Designing a minibinder against an Actinomadura guanylate cyclase domain-containing protein

The starting design is an 88-residue, four-helix binder: MDQITRIRLEYLSSIEDPEERERVREILDLFEELVDILESRRERDPEEAREEAQSIVREIIRKIARVSEEAEEKVYNLGRIMMRGRRR

Its target is an Actinomadura guanylate cyclase domain-containing protein, or possibly one domain of it: MPRSLPIFDEDDPVWREAAKALFVVWATRTGRRLRHVPVEHLSAWELEDFWADDQLDDVPLPRPTHKALVAVDIVAFGAPGRDTRIQIRLRENMYTQVERALGATGLTLSDCHHEDRGDGAFIVAPDDADPCDLLDPFAHDLAAHLRRENRDAGPDLRLRLRAAVHYGHVDHDAHGVVGRAPVDLFRHLEAPAFRRAMAETPSADLGVIVSDSLFREAGHRDGRVDHDAYRPIRVRVKETRTRAWLWLPPARPR

Predicted complex (target, then binder):
Amino acid sequence: MPRSLPIFDEDDPVWREAAKALFVVWATRTGRRLRHVPVEHLSAWELEDFWADDQLDDVPLPRPTHKALVAVDIVAFGAPGRDTRIQIRLRENMYTQVERALGATGLTLSDCHHEDRGDGAFIVAPDDADPCDLLDPFAHDLAAHLRRENRDAGPDLRLRLRAAVHYGHVDHDAHGVVGRAPVDLFRHLEAPAFRRAMAETPSADLGVIVSDSLFREAGHRDGRVDHDAYRPIRVRVKETRTRAWLWLPPARPR
Amino acid sequence: MDQITRIRLEYLSSIEDPEERERVREILDLFEELVDILESRRERDPEEAREEAQSIVREIIRKIARVSEEAEEKVYNLGRIMMRGRRR
């Protein structure tokens, strides 16, 4: 539970030290020459004058310009033994289980922009969605639903999914969703290390890869995401190597 | 998600250079540590809390000298939002 933020107290030496950090950043940005004075020697009056600026109380909160993104793919969709009739069933099951898992977050697919990919789906959550919800409860519920569905499934109907989760800027044009974030999402989904981990762990019904930027911020303050369940992997993005985070939910005895 | 975590995610995800992103993240973490000291200061020895805050401020000053002008603005804006409601 978040605590109330303290009110500025000019007689509080701890508060004064905290205020100096913001003053230094502000002075650096505006080119003020007060940085030639040791910060520890600034008087209460100097700090009070700086903090009396009514602009601090009127700073608009940044509006979200970024969206939470999910892509899922069916492992071995076109494998021998998976004819068109079986592929249709796998796709129907995929959408059923994704919709159920979204329900745990209070969302439906109709709340999201979504695009079918044949062997998978691409989903853009609405602006007010919490991107942490896509890690918990969404990914956890999806794993549980897949385990349940697969308990009695034959090998050709066993549904194994790879899922990628990312948070980033998207634009819209007349034809759909565009931008770097969808490209990066699919680079994570298609990462050779992710594909190898899924192949090496046949007991896993779900694999989840999360971009580093989302993973390190998700649950940052409230511990909501089980970060210890993930391990780092490397993803080759065209001009840079980047870290991502992999979770393979364990099989559960039933 | 709390407001600060959402704003951090916005700012950090907009930084394309991974080294700059990490430098900014380190500064933001220091600001959050400073806020934590502020929120707990009455439950702590006052001299120890002040010395710890002072140490964090020095580290922020040292690190801010190494980030881009754009990153300074992001850190400044987040710091202002974090301090909202802390003035008398």

Binder helix 1 lies against the target's Leu61–His66 loop, Tyr167 and Glu217. Helices 2 to 4 gather around the target helix spanning Pro13–Arg29, with helix 2 also reaching target Arg216 and Arg221. All structures and binding effects here are computed predictions, not laboratory measurements.

1. Q: How do S14T, E22F and E73A affect the starting design? A: Predicted affinity falls sharply. Binder Glu22 originally forms a salt bridge with target Arg216, Glu73 rests against target Arg29, and Ser14 grazes target His66. Losing the bridge may matter, but the candidate cannot be placed reliably, and no single mutation can be blamed.

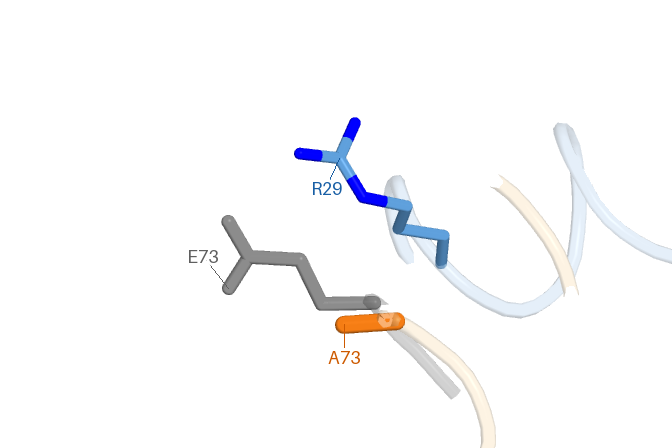
E73A beside target Arg29, with the old side chain gray, the new one orange and target residues blue. Dashes in these pictures mark polar contacts in a single prediction; the discussion ignores those that don't recur across predictions.

2. Q: What does R41Y do in helix 2? A: Predicted affinity holds about level. Tyrosine trades a salt bridge with target Asp12 for a hydrogen bond and still touches target Val14, apparently a fair exchange. The starting design stays.

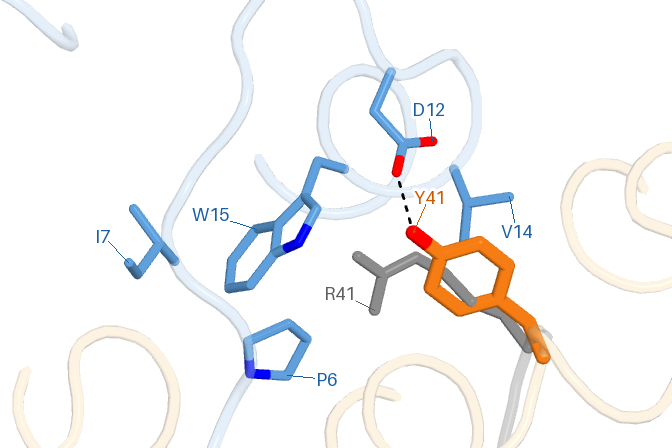
R41Y near target Asp12, Val14 and Trp15.

3. Q: What happens when E10D shortens an acid in helix 1? A: The modelled interaction gets much stronger. Aspartate keeps the hydrogen bonds to target Thr65 and the Thr65–His66 backbone, and adds one to target Tyr167, which binder Arg6 and Ser13 now also touch. The shorter side chain probably lets the helix settle closer. This becomes the best design so far.

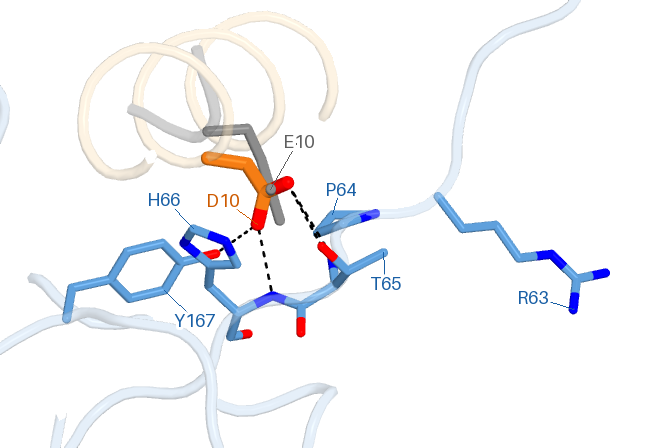
E10D with target Thr65, His66 and Tyr167.

4. Q: How do E16R, R50K and R87Y fare on this new base? A: They are expected to hurt, and are dropped. Binder Arg16 faces like charges at target Arg180 and Lys238, where glutamate pairs with Arg180. Binder Lys50 loses the salt bridge to target Glu17, and Tyr87 leaves target Trp15. The binder shifts, losing its Asp10 bonds to target Thr65. Repulsion is plausible, but is not isolated here.

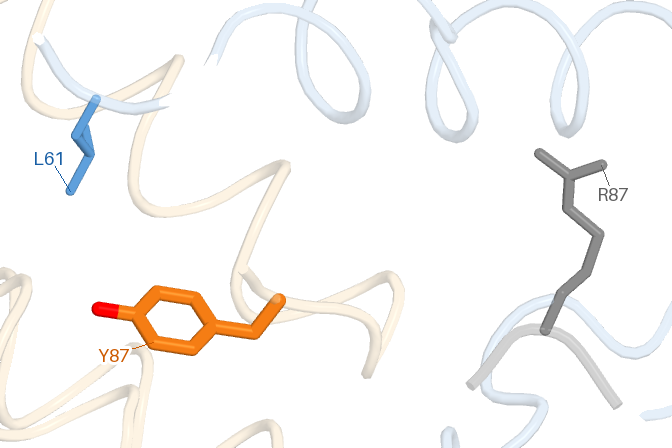
R87Y near target Leu61, with the old binder laid onto the new pose.

5. Q: What about R87K alone? A: The modelled interaction is essentially unchanged. Lysine gives up arginine's contact with target Trp15, suggesting that this contact from the binder's tail contributes little. The mutation is not kept.

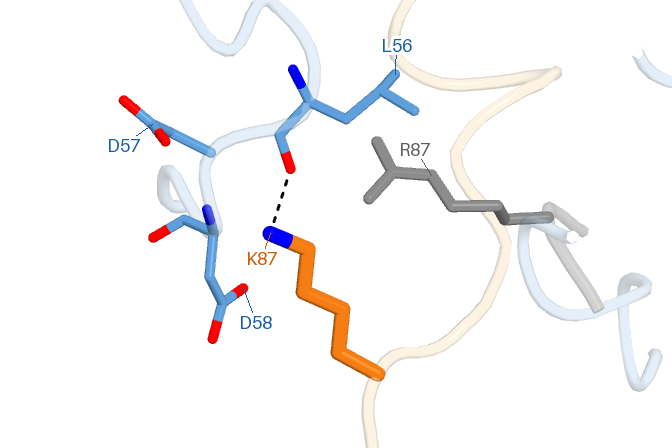
R87K near target Leu56, Asp57 and Asp58, with the old binder overlaid on the new pose.

6. Q: What follows from R84L in helix 4? A: Predicted affinity scarcely moves, so arginine stays. A hydrogen bond to the target's Val59 backbone gives way to packing against its Phe8, Trp15, Leu22 and Leu56. Hydrophobic contact may simply offset the lost bond.

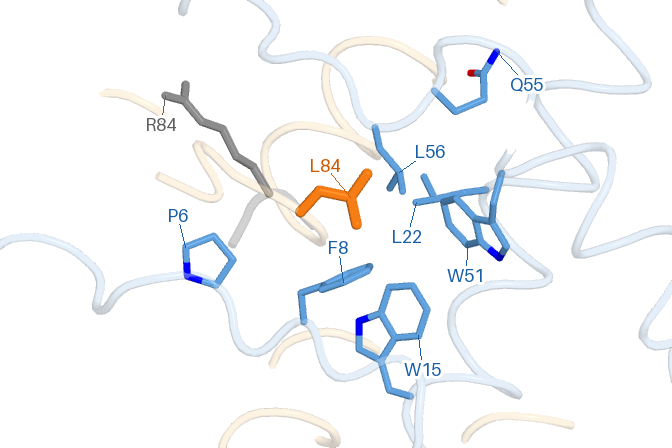
R84L among target Phe8, Trp15, Leu22 and Leu56.

7. Q: And if I7A and R80K accompany R84L? A: This is expected neither to help nor to hurt. Binder Ala7 still reaches target Pro62, Lys80 adds a backbone hydrogen bond with target Gln55, and Leu84 again finds the hydrophobic patch. Binder Ser13 loses its bond to target His66, perhaps cancelling any gain. None is carried forward.

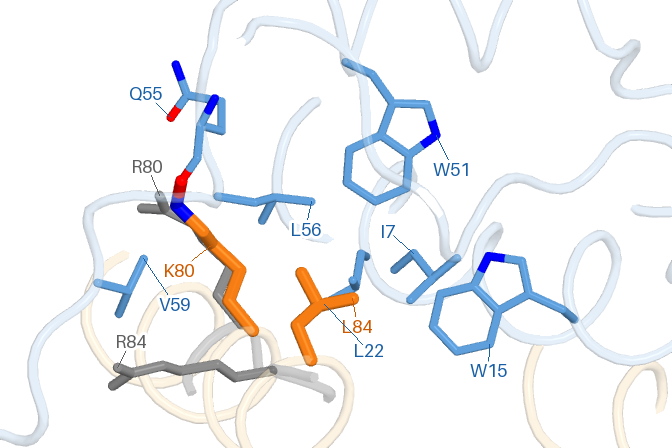
R80K and R84L with target Trp15, Leu22, Gln55, Leu56 and Val59.

8. Q: What does L12G do in helix 1? A: The modelled interaction gets far weaker, and the mutation is rejected. Leucine lies against target Glu217, whereas glycine only brushes target Ser213. The binder moves, and its Gln3 leaves target Leu61. Glycine probably costs both packing and helix stability.

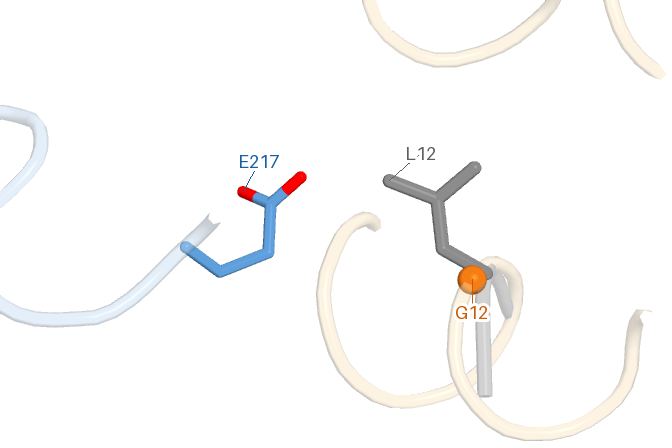
L12G beside target Glu217.

9. Q: How does E16W fare in the loop after helix 1? A: Predicted affinity falls steeply, so glutamate remains. Tryptophan touches target Arg180 but cannot replace the salt bridge, and the binder repositions. Together with the E16R candidate, this suggests that the site favors a negative partner.

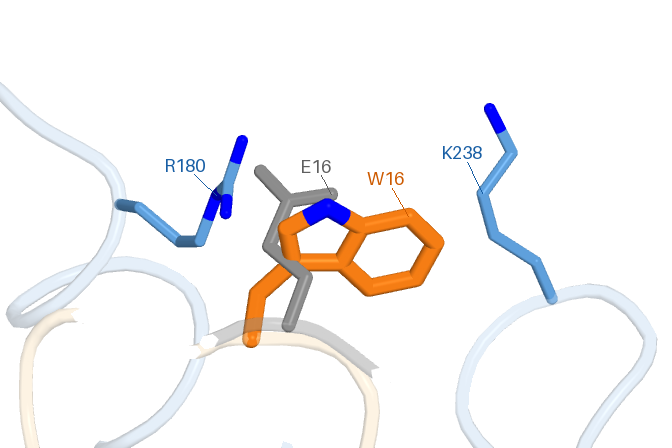
E16W with target Arg180 and Lys238.

10. Q: What is the effect of A49P in helix 3? A: It is expected to hurt badly, and is discarded. Alanine's contact with target Val14 nearly vanishes, and distant binder Arg6 loses target Pro64, Asp127 and Pro131. Proline lacks the backbone hydrogen that helices use for bonding, so a distortion may spread through the binder.

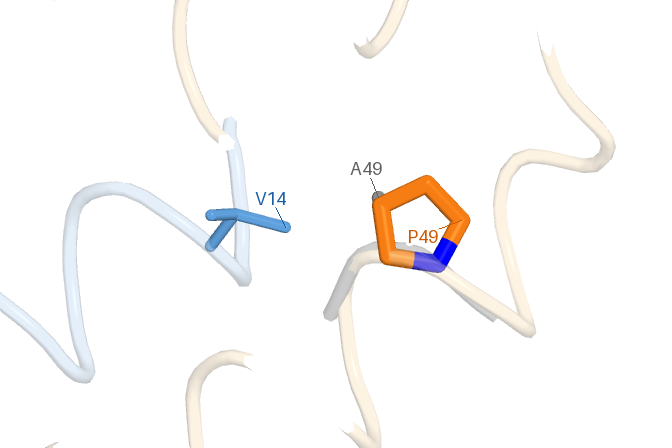
A49P beside target Val14, with the old binder laid onto the new pose.

11. Q: What do D10E, R41E and R50L do together? A: Predicted affinity falls a long way, and the set is dropped. Binder Glu10 loses the bonds to target Tyr167 and the Thr65–His66 backbone. Binder Glu41 meets target Asp12 with like charge, while Leu50 loses the bridge to target Glu17 and touches target Val14. Reversing E10D probably explains much of the fall, and repulsion may add to it.

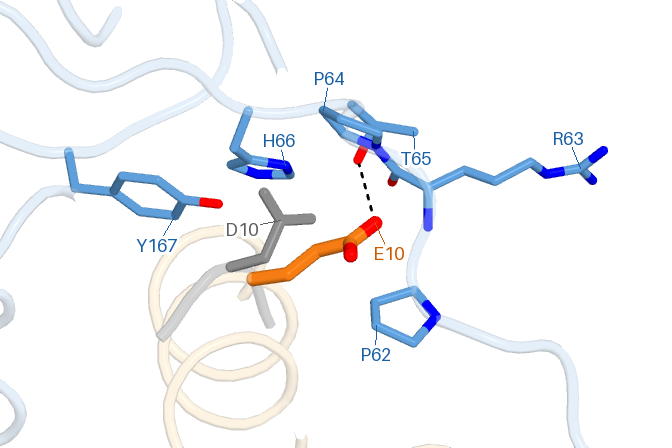
D10E with target Pro64, Thr65, His66 and Tyr167.

12. Q: What about D10V alone? A: The modelled interaction becomes much weaker, so aspartate stays. Valine touches target Pro62, His66 and Tyr167, but its side chain cannot hydrogen-bond, and the pose changes. The site appears to need polarity as well as short reach.

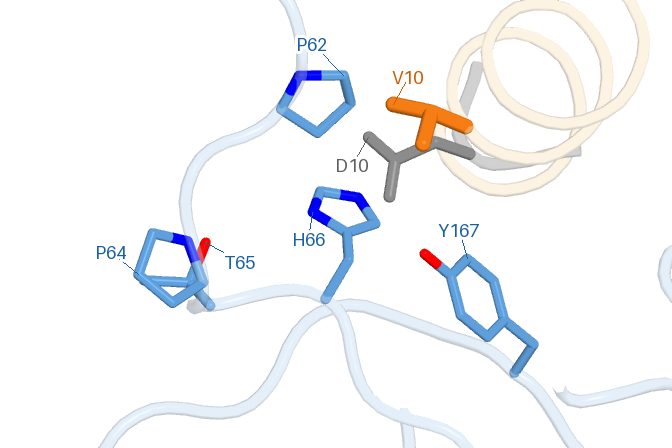
D10V with target Pro62, Thr65, His66 and Tyr167.

13. Q: How do T5D, R50L and E72A fare? A: Predicted affinity rises, making this the best design so far. Unlike threonine, which has no stable partner, binder Asp5 touches target His220 and forms a salt bridge with target Arg221. Binder Leu50 trades the bridge to target Glu17 for packing across the target's Pro13, Val14 and Glu17. Binder Ala72 keeps target Arg29 and adds target Thr28. The new charge pair may help, but no candidate isolates it.

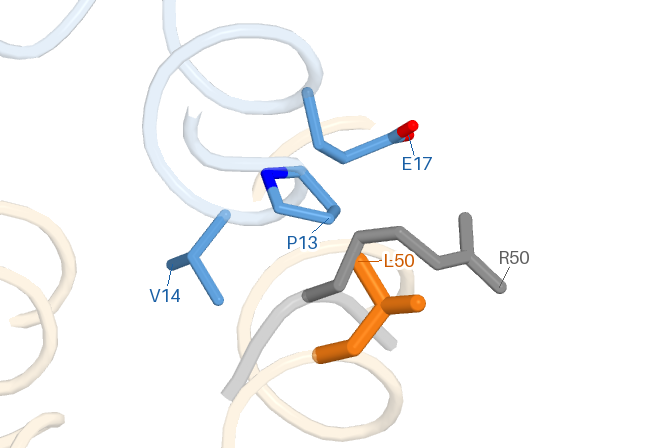
R50L with target Pro13, Val14 and Glu17.

14. Q: What follows from adding E69Q, V75I and M83V in helix 4? A: Predicted affinity stays about the same, and none is adopted. Binder position 69 moves from target Gly31 to a backbone hydrogen bond with target Arg29. Binder Ile75 still meets target Val25, and Val83 keeps target Ala18 and Leu22 but loses Trp15. This face seems to tolerate modest changes.

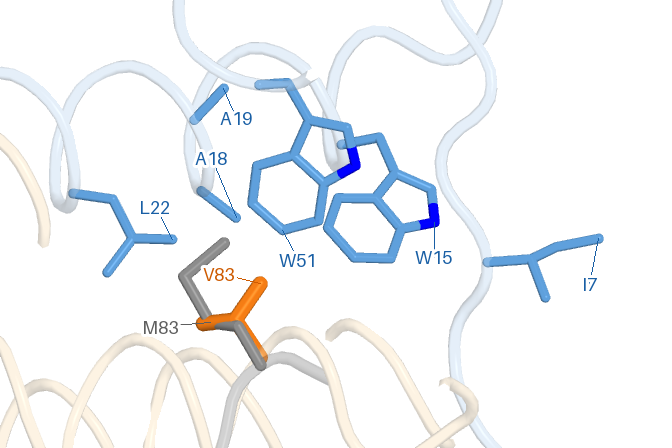
M83V with target Trp15, Ala18 and Leu22.

The best design overall is candidate 13, which carries T5D, E10D, R50L and E72A and has a confidently modelled interface with far higher predicted affinity than the start: MDQIDRIRLDYLSSIEDPEERERVREILDLFEELVDILESRRERDPEEALEEAQSIVREIIRKIARVSEEAAEKVYNLGRIMMRGRRR

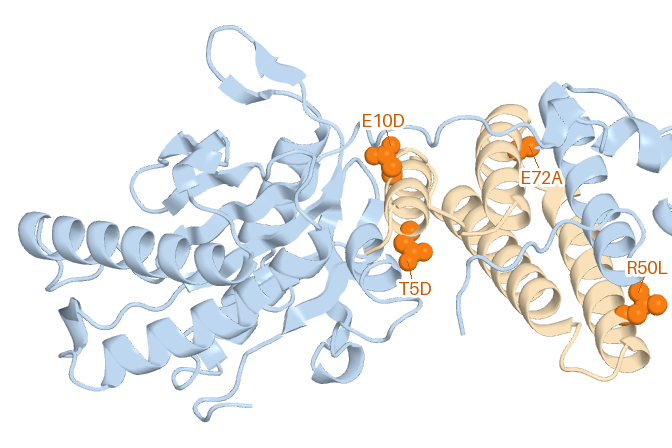
The final complex, with the target pale blue, the binder pale orange and side chains that differ from the start as orange spheres.

The predictions favor a closely fitted helix 1 and adjoining loop. The binder does best with aspartate at position 10 to bond with target Thr65, His66 and Tyr167, leucine at 12 against target Glu217, and an acid at 16 facing target Arg180. Binder Asp5, Leu50 and Ala72 are favored as a group. Binder Arg6 and the hydrophobic Leu9, Phe31 and Leu38 also line the interface, though no candidate varies them.

Binder positions 41, 84 and 87 accept tyrosine, leucine and lysine respectively without predicted gain. The models argue against glutamate or valine at 10, glycine at 12, losing the negative charge at 16, and proline at 49.